Q: The target is a polyketide cyclase/dehydrase from Halodesulfurarchaeum.

Target sequence: MTARVEREFTVSASPEAVWEFISDPGNRARAISVVDRFETKGETTTWFIELPIPMVRKTFRVRTRTVELTPPEYVRFEGNSSVFDVLGEHRIVPGEEETTIVNTFTVDGHAPGVESFFKRNLDGEIRNLETALKSHLEE

Starting minibinder: SEELLKEAKEEFKELMEEYDRYRERIRERGLETEETEEKADALFDTLLLIAIALLYAPLSERQIRIIRRIMRIIRRIVRQ

In silico complex, binder last:
């Protein structure tokens, strides 16, 4: 049960400025609406996720780690949990006046419905990342 | 069917209440060891997967019956 989604957006900033934001796993975690909090220990960033499910009020953990880092162009990270495994990628593509960020997520759900849930929510979370990055760049 | 799915969702709601009482009993009895917490967390993870399936998956009647059987097993565990 595997789903892959790819979305891109552009910003008017240098690849290096984009990289400074995108390469920080904390900035990525703060942009995700369902992440209640996160903790970083070494190369592992653990997300504490509360899904908007009325019958369930506890968080579950997604342990993430960077698996490839090529400044200022590319980061790949993986996340593991009881609910899903995810492989996330951000590729920074320089242009003449704009920089393009290509975001790819591959999700392997551990039960029926997880991939459908992920696909429904991904576009919104990528827009949240775009908004967070653009707000950061306006500082 | 819609009726079978509705019944499963009600059973899940009741089971979550029983699970919450099970966690409370562990705390009240001072049984918060690494082993008991790991077992309780594993049960929670299974309940979370069941919730996602009931809410977001296109389930057949056979799949719903399997889920209900799993919930009955969990119920026996949390009532002990």
């Amino acid at each position: 049960m595997t789903a892959r989604v790819e979305r891109e957006f552009t910003v008017s900033a240098s690849p290096e400025a984009v990289w400074e934001f995108i390469s920080d796993p904390g900035n990525r975690a703060r942009a995700i609406s369902v992440v209640d909090r996160f903790e970083t220990k070494g190369e592992t960033t653990t997300w504490f996720i509360e899904l908007p499910i009325p019958m369930v009020r506890k968080t579950f953990r997604v342990r993430t780690r960077t698996v490839e880092l090529t400044p200022p162009e590319y980061v790949r990270f993986e996340g593991n949990s009881s609910v899903f495994d995810v492989l996330g990628e951000h590729r920074i593509v320089p242009g003449e006046e704009e920089t393009t960020i290509v975001n790819t997520f591959t999700v392997d759900g551990h039960a029926p419905g997880v991939e459908s849930f992920f696909k429904r929510n991904l576009d919104g979370e990528i827009r949240n990342l775009e908004t967070a990055l653009k707000s950061h760049l306006e500082e | 069917s819609e009726e079978l799915l509705k019944e499963a969702k009600e059973e899940f709601k009741e089971l979550m209440e029983e699970y919450d009482r099970y966690r409370e009993r562990i705390r009240e009895r001072g049984l918060e060891t690494e082993e008991t917490e790991e077992k309780a967390d594993a049960l929670f993870d299974t309940l979370l997967l069941i919730a996602i399936a009931l809410l977001y998956a296109p389930l057949s009647e056979r799949q719903i019956r399997i889920i209900r059987r799993i919930m009955r097993i969990i119920r026996r565990i949390v009532r002990q």

A: Every structure and outcome here is a prediction, and none rests on a binding measurement.

Q: What do the binder mutations F12Y and L49S do together?

A: The mutant is predicted to bind more tightly than the start, which has no reliable pose. Tyr12, in the first helix, now rests on target Met55, while Ser49, in the second, grazes target Val83 and Ala111. Neither mutation can be credited alone, and both carry forward as the running best.

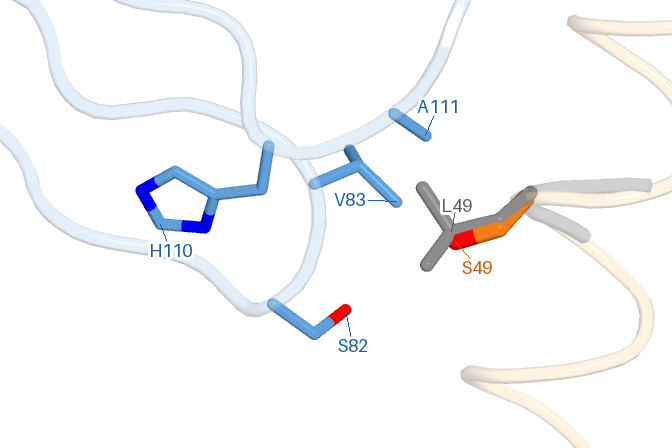
L49S near target Val83 and Ala111, with the old side chain gray, the new one orange and target residues blue. These views use one predicted model apiece and draw its polar contacts as dashes; only those that persist from model to model count as bonds in the text.

Q: What about L48R, in the second helix?

A: Predicted binding is weaker. Leu48 sits against target Val56, Phe60 and Val83, whereas with arginine no convincing pose emerges. A charge is probably unwelcome on this nonpolar patch, so leucine stays.

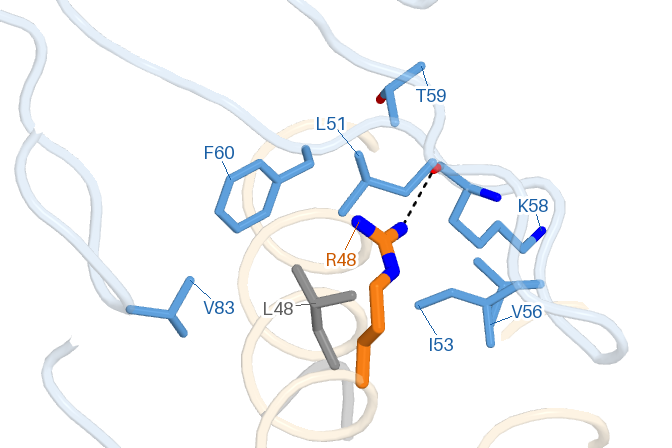
L48R among target Val56, Phe60 and Val83.

Q: And L48V?

A: It is predicted to bind about as tightly as the running best. Valine keeps target Phe60 and Val83 but no longer reaches Val56. Meanwhile, target Lys58 gains a salt bridge with binder Asp20 and loses the like-charged binder Arg23 as a neighbor, which may compensate. Leu48 is retained.

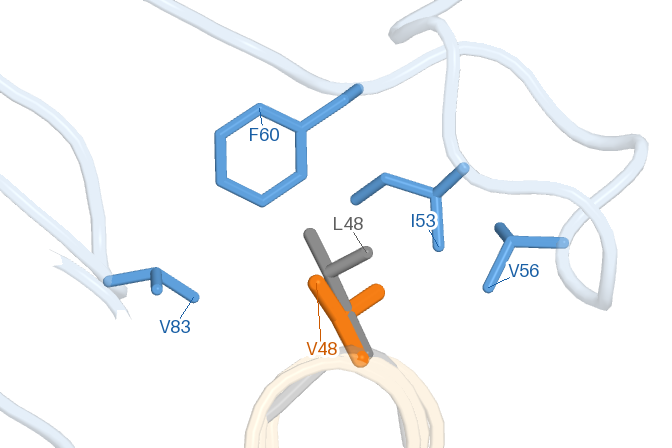
L48V beside target Val56, Phe60 and Val83.

Q: How does I52F fare, one helical turn along?

A: This mutant is predicted to bind more tightly. Ile52 touches target Ile53, Val83, Gly113 and Val114. Phenylalanine keeps Val83 and Val114 and trades the others for Leu51, Phe60 and Phe117, so its ring seems to fill this hydrophobic site better.

The pose also shifts. Binder Tyr12 moves from target Met55 to Ile53, binder Lys13 and Met16 meet target Val56 and Lys58 respectively, and binder Asp41 loses its salt bridge to target Arg61. This becomes the running best.

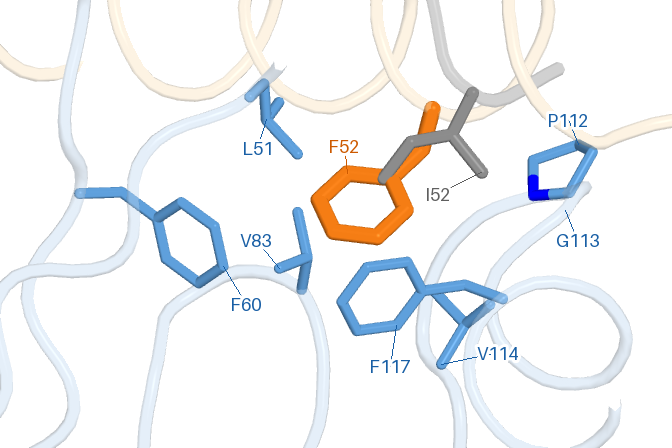
I52F among target Leu51, Phe60, Val83, Val114 and Phe117.

Q: What happens with M16I and F52Q?

A: The pair is predicted to bind far more weakly and is dropped. Met16, in the first helix, lies on target Val56 and Lys58, and Phe52 fills the hydrophobic site, but the mutant has no dependable pose. A polar amide in that site is a plausible cause, though not an isolated one.

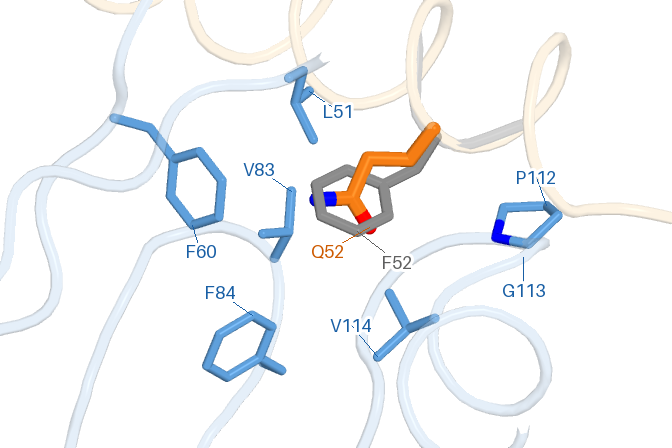
F52Q laid onto the earlier pose, near target Leu51, Phe60 and Val83.

Q: And F52L with L55K?

A: Much weaker binding is predicted, with no trustworthy pose. Leucine removes the ring from the hydrophobic site, while lysine puts a charge where Leu55, in the second helix, covers target Pro52 and Ile53. Either could be responsible, and neither is kept.

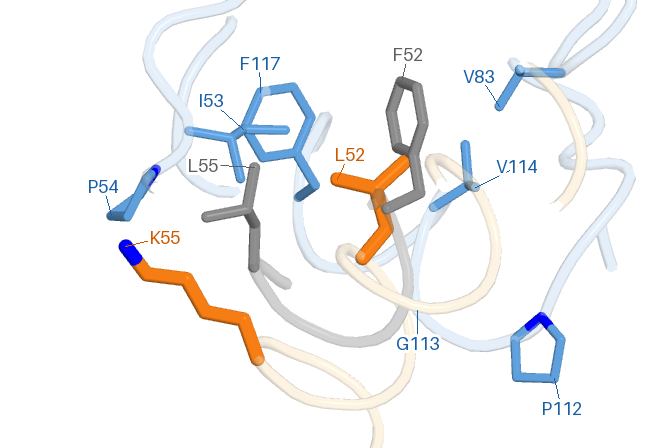
F52L and L55K near target Ile53, Val83, Val114 and Phe117.

Q: What do Y12I and Y56L do?

A: They are predicted to make the design bind far more weakly. Tyr12 leans on target Ile53. Tyr56, in the second helix, lies against target Gly113 and Phe117 and makes a backbone hydrogen bond with Ser116. The mutant finds no clear placement, perhaps for want of one or both rings, so the tyrosines stay.

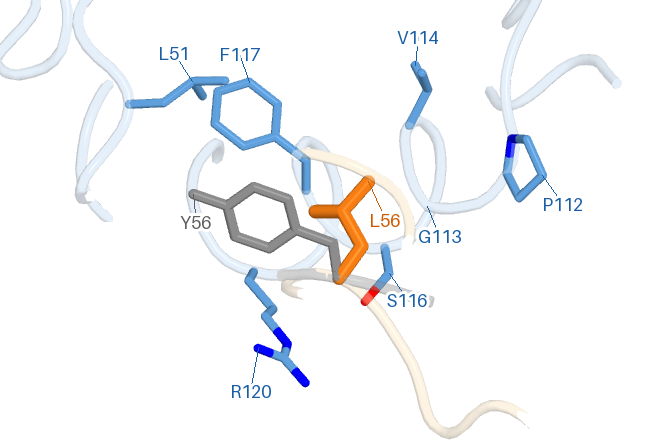
Y56L laid onto the earlier pose, near target Gly113, Ser116 and Phe117.

Q: What about M16I alone?

A: It is predicted to bind more weakly and is set aside. Methionine reaches target Val56 and Lys58, but the shorter, branched isoleucine only brushes Met55. Binder Lys13 also loses target Val56, and binder Phe52 loses target Phe60. The drop is smaller than with F52Q included, suggesting that glutamine does harm of its own.

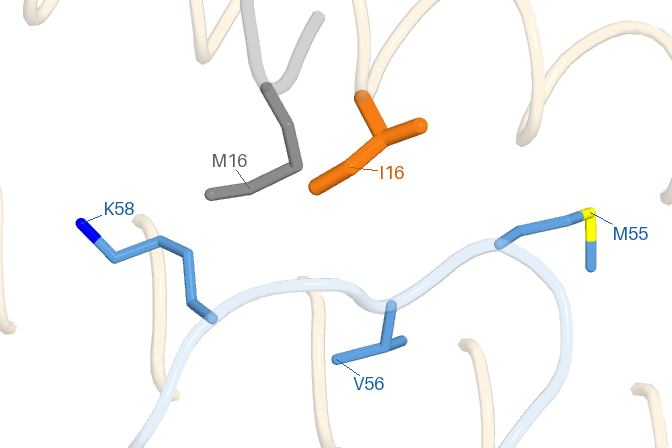
M16I beside target Met55, Val56 and Lys58.

Q: And Y56H?

A: The prediction is far weaker binding. Tyrosine's contacts with target Gly113, Ser116 and Phe117 give way to an uncertain pose. Histidine is smaller and more polar, so a ring alone apparently does not suffice. Tyr56 stays.

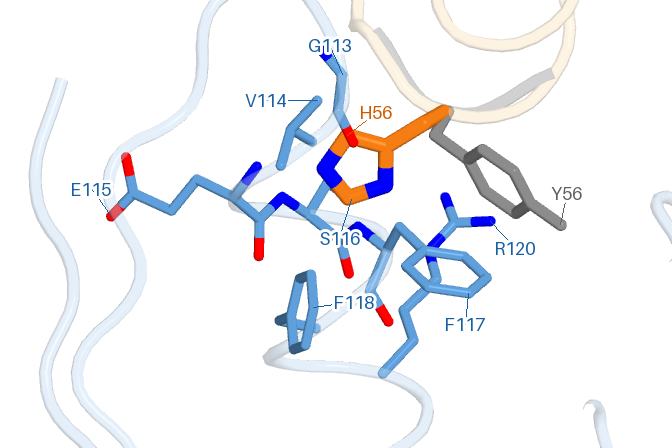
Y56H laid onto the earlier pose, near target Gly113, Ser116 and Phe117.

Q: How do F44H and A53I fare, both in the second helix?

A: This mutant is predicted to bind much more weakly and is discarded. Phe44 only skims target Thr59 and Phe60, while Ala53 forms a backbone-to-backbone hydrogen bond with target Pro112. No reliable pose remains. Isoleucine might crowd that close approach, but histidine could also contribute.

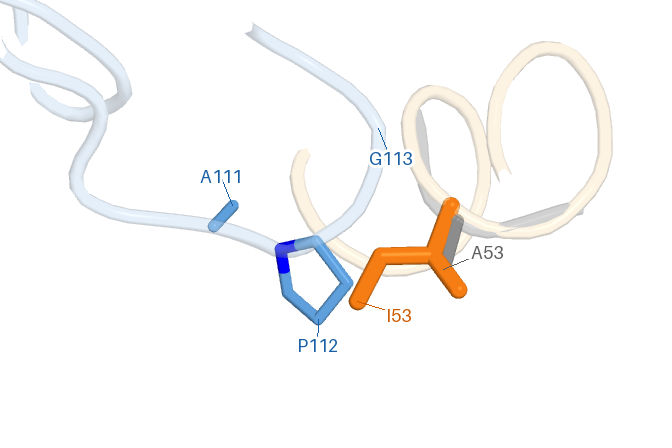
A53I laid onto the earlier pose, near target Ala111, Pro112 and Gly113.

Q: What does F44Q do?

A: It is predicted to bind more weakly, so Phe44 stays. Glutamine exchanges light contact with target Thr59 and Phe60 for light contact with Lys58, which explains little in itself. The binder seems to reseat: its Tyr12, Lys13 and Leu55 lose target Ile53, Val56 and Pro52 respectively, despite new contacts with target Met55 and Val56.

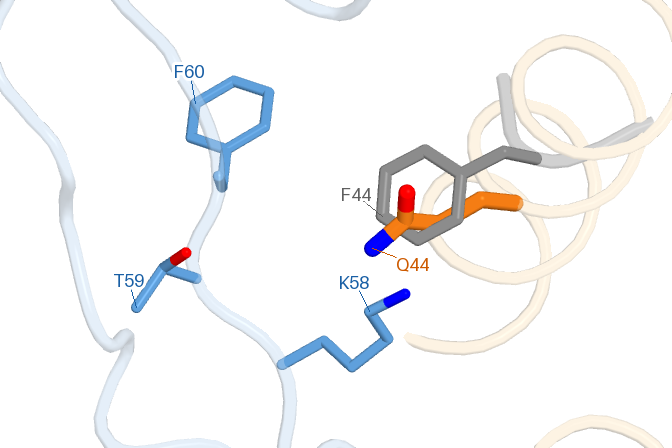
F44Q beside target Lys58, Thr59 and Phe60.

Q: What about E10W with L55G?

A: The mutant is predicted to bind far more tightly. Glu10, in the first helix, has no lasting target contact, whereas tryptophan lies against target Met55. Glycine barely meets target Pro52 and Ile53, which Leu55 covers.

Binder Ala51 gains target Pro52, binder Phe44 settles on target Phe60, and binder Tyr12 adds target Val56, though binder Phe52 loses target Leu51. Tryptophan may add nonpolar contact while glycine lets the helix sit closer, but their shares are unknown. Both enter the running best.

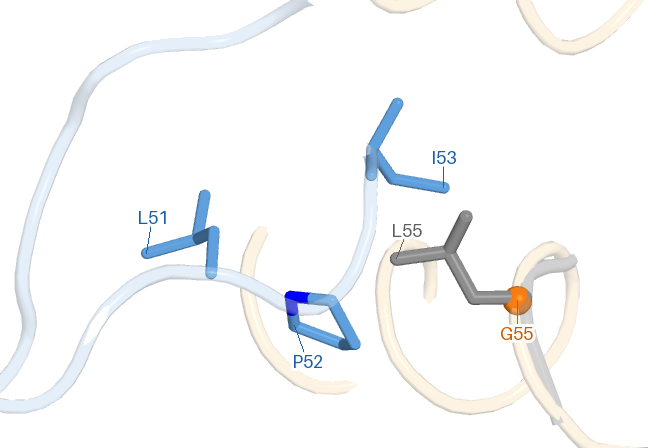
L55G beside target Leu51, Pro52 and Ile53.

Q: And A57L, in the loop after the second helix?

A: Predicted binding is far weaker. Ala57 rests on target Pro112, and with leucine there is no credible pose. There may be room for only a small side chain, so alanine stays.

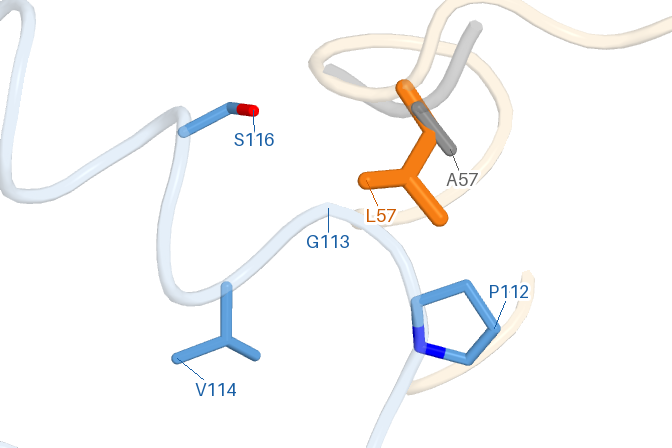
A57L laid onto the earlier pose, near target Pro112 and Gly113.

Q: What happens with K13W and F52Y?

A: Together they are predicted to bind much more weakly, without a settled pose, and are dropped. Lys13 lies along target Met55 and Val56, and Phe52 nestles among target Pro52, Phe60, Val83, Val114 and Phe117. Tryptophan's bulk or a buried tyrosine hydroxyl could each be the trouble.

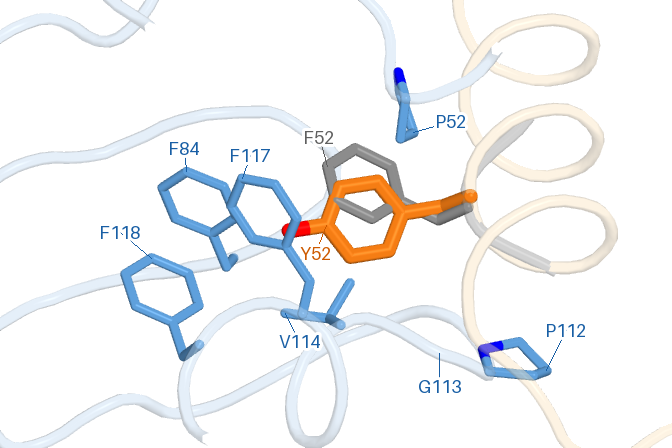
F52Y laid onto the earlier pose, near target Pro52, Val114 and Phe117.

Q: How does L54I fare, in the second helix?

A: It is predicted to bind far more weakly. Leucine touches target Ile53, but isoleucine holds no steady contact, and binder Lys13 loses target Val56. Branching near the backbone may fit this helix poorly, though the contacts hardly explain so large a drop. Leu54 stays.

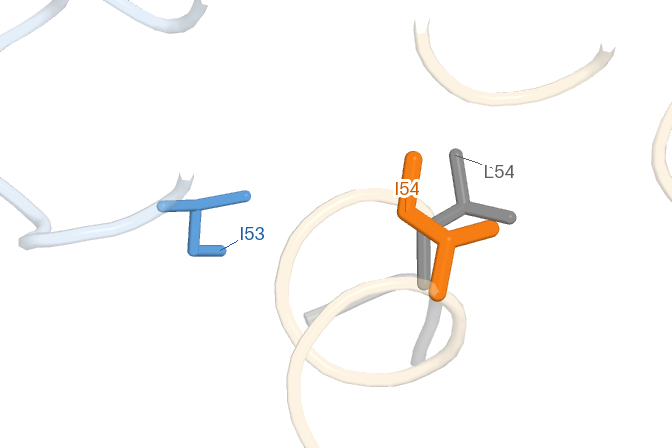
L54I beside target Ile53.

Q: And A51F with A57I?

A: Far weaker binding is predicted, and the pose becomes unreliable. Ala51 sits against target Pro52 and Ile53, and Ala57 against target Pro112. Bulk at either spot could push the partners apart, in line with A57L. Both alanines remain.

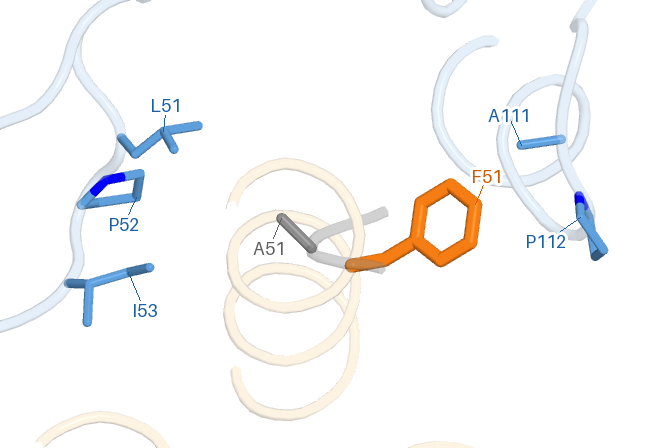
A51F near target Leu51, Pro52 and Ile53.

Q: What do D45F and P58N do?

A: The mutant is predicted to bind much more weakly and has no clear pose. Asp45, in the second helix, touches and hydrogen bonds to target Ser82, a bond phenylalanine's ring cannot make. Pro58 has no regular target contact but may shape the binder's loop. Either loss could matter, and neither mutation is kept.

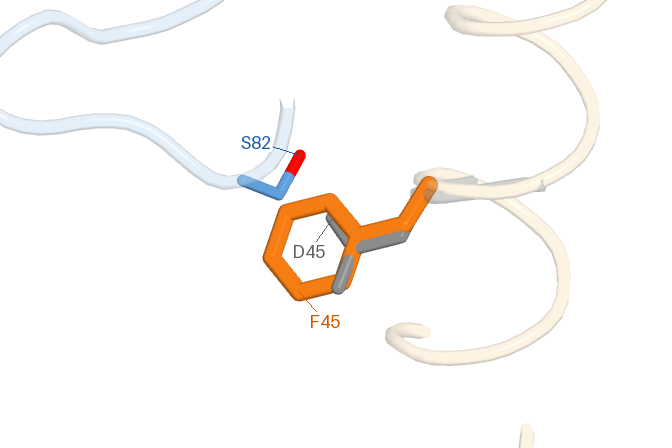
D45F laid onto the earlier pose, beside target Ser82.

Q: What about W10V with F44Y?

A: These are predicted to bind far more weakly and are not adopted. Valine only grazes target Met55, where tryptophan lies snugly. Tyrosine leaves target Phe60 for Lys58 and a hydrogen bond to the Thr59 backbone. Binder Tyr12 loses target Ile53, and binder Lys13 and Met16 lose target Val56. Gains elsewhere apparently do not offset this lost packing, and the two mutations cannot be judged separately.

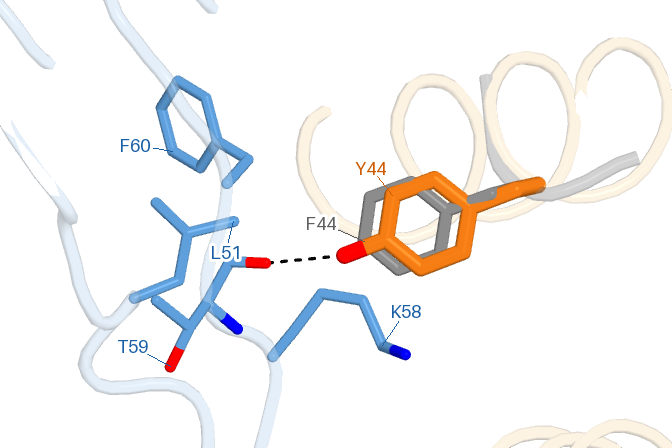
F44Y beside target Lys58, Thr59 and Phe60.

Q: Which design is best overall?

A: The one carrying E10W, F12Y, L49S, I52F and L55G. It is predicted to bind far more tightly than the start, with a confidently modelled interface.

Final sequence: SEELLKEAKWEYKELMEEYDRYRERIRERGLETEETEEKADALFDTLLSIAFALGYAPLSERQIRIIRRIMRIIRRIVRQ

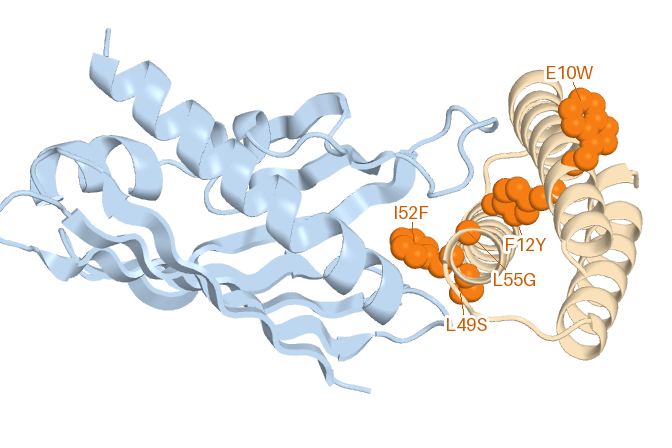
The final complex, with the target pale blue, the binder pale orange and side chains that differ from the start as orange spheres.

Q: What does this target want from a binder?

A: The predictions favor a hydrophobic core on the binder's second helix. Phe52 fills the site formed by target Pro52, Phe60, Val83, Val114 and Phe117, supported by Phe44 and a nonpolar residue at 48. Binder Tyr56 lies along the target from Gly113 to Arg120 and hydrogen bonds to Asn121, while binder Leu54 meets target Ile53.

On the first helix, they favor Trp10, Tyr12, Lys13 and Met16, whose rings and long chains cover target Ile53, Met55, Val56 and Lys58. Binder Asp20 adds a salt bridge to target Lys58, and binder Asp45 a hydrogen bond to target Ser82.

Small residues appear to suit binder positions 51, 53, 55 and 57, near target Pro52 and Pro112, though only 57 is tested alone. The predictions argue against bulk there, charge at 48, replacing Phe52, glutamine at 44, histidine at 56, and isoleucine at 16 or 54.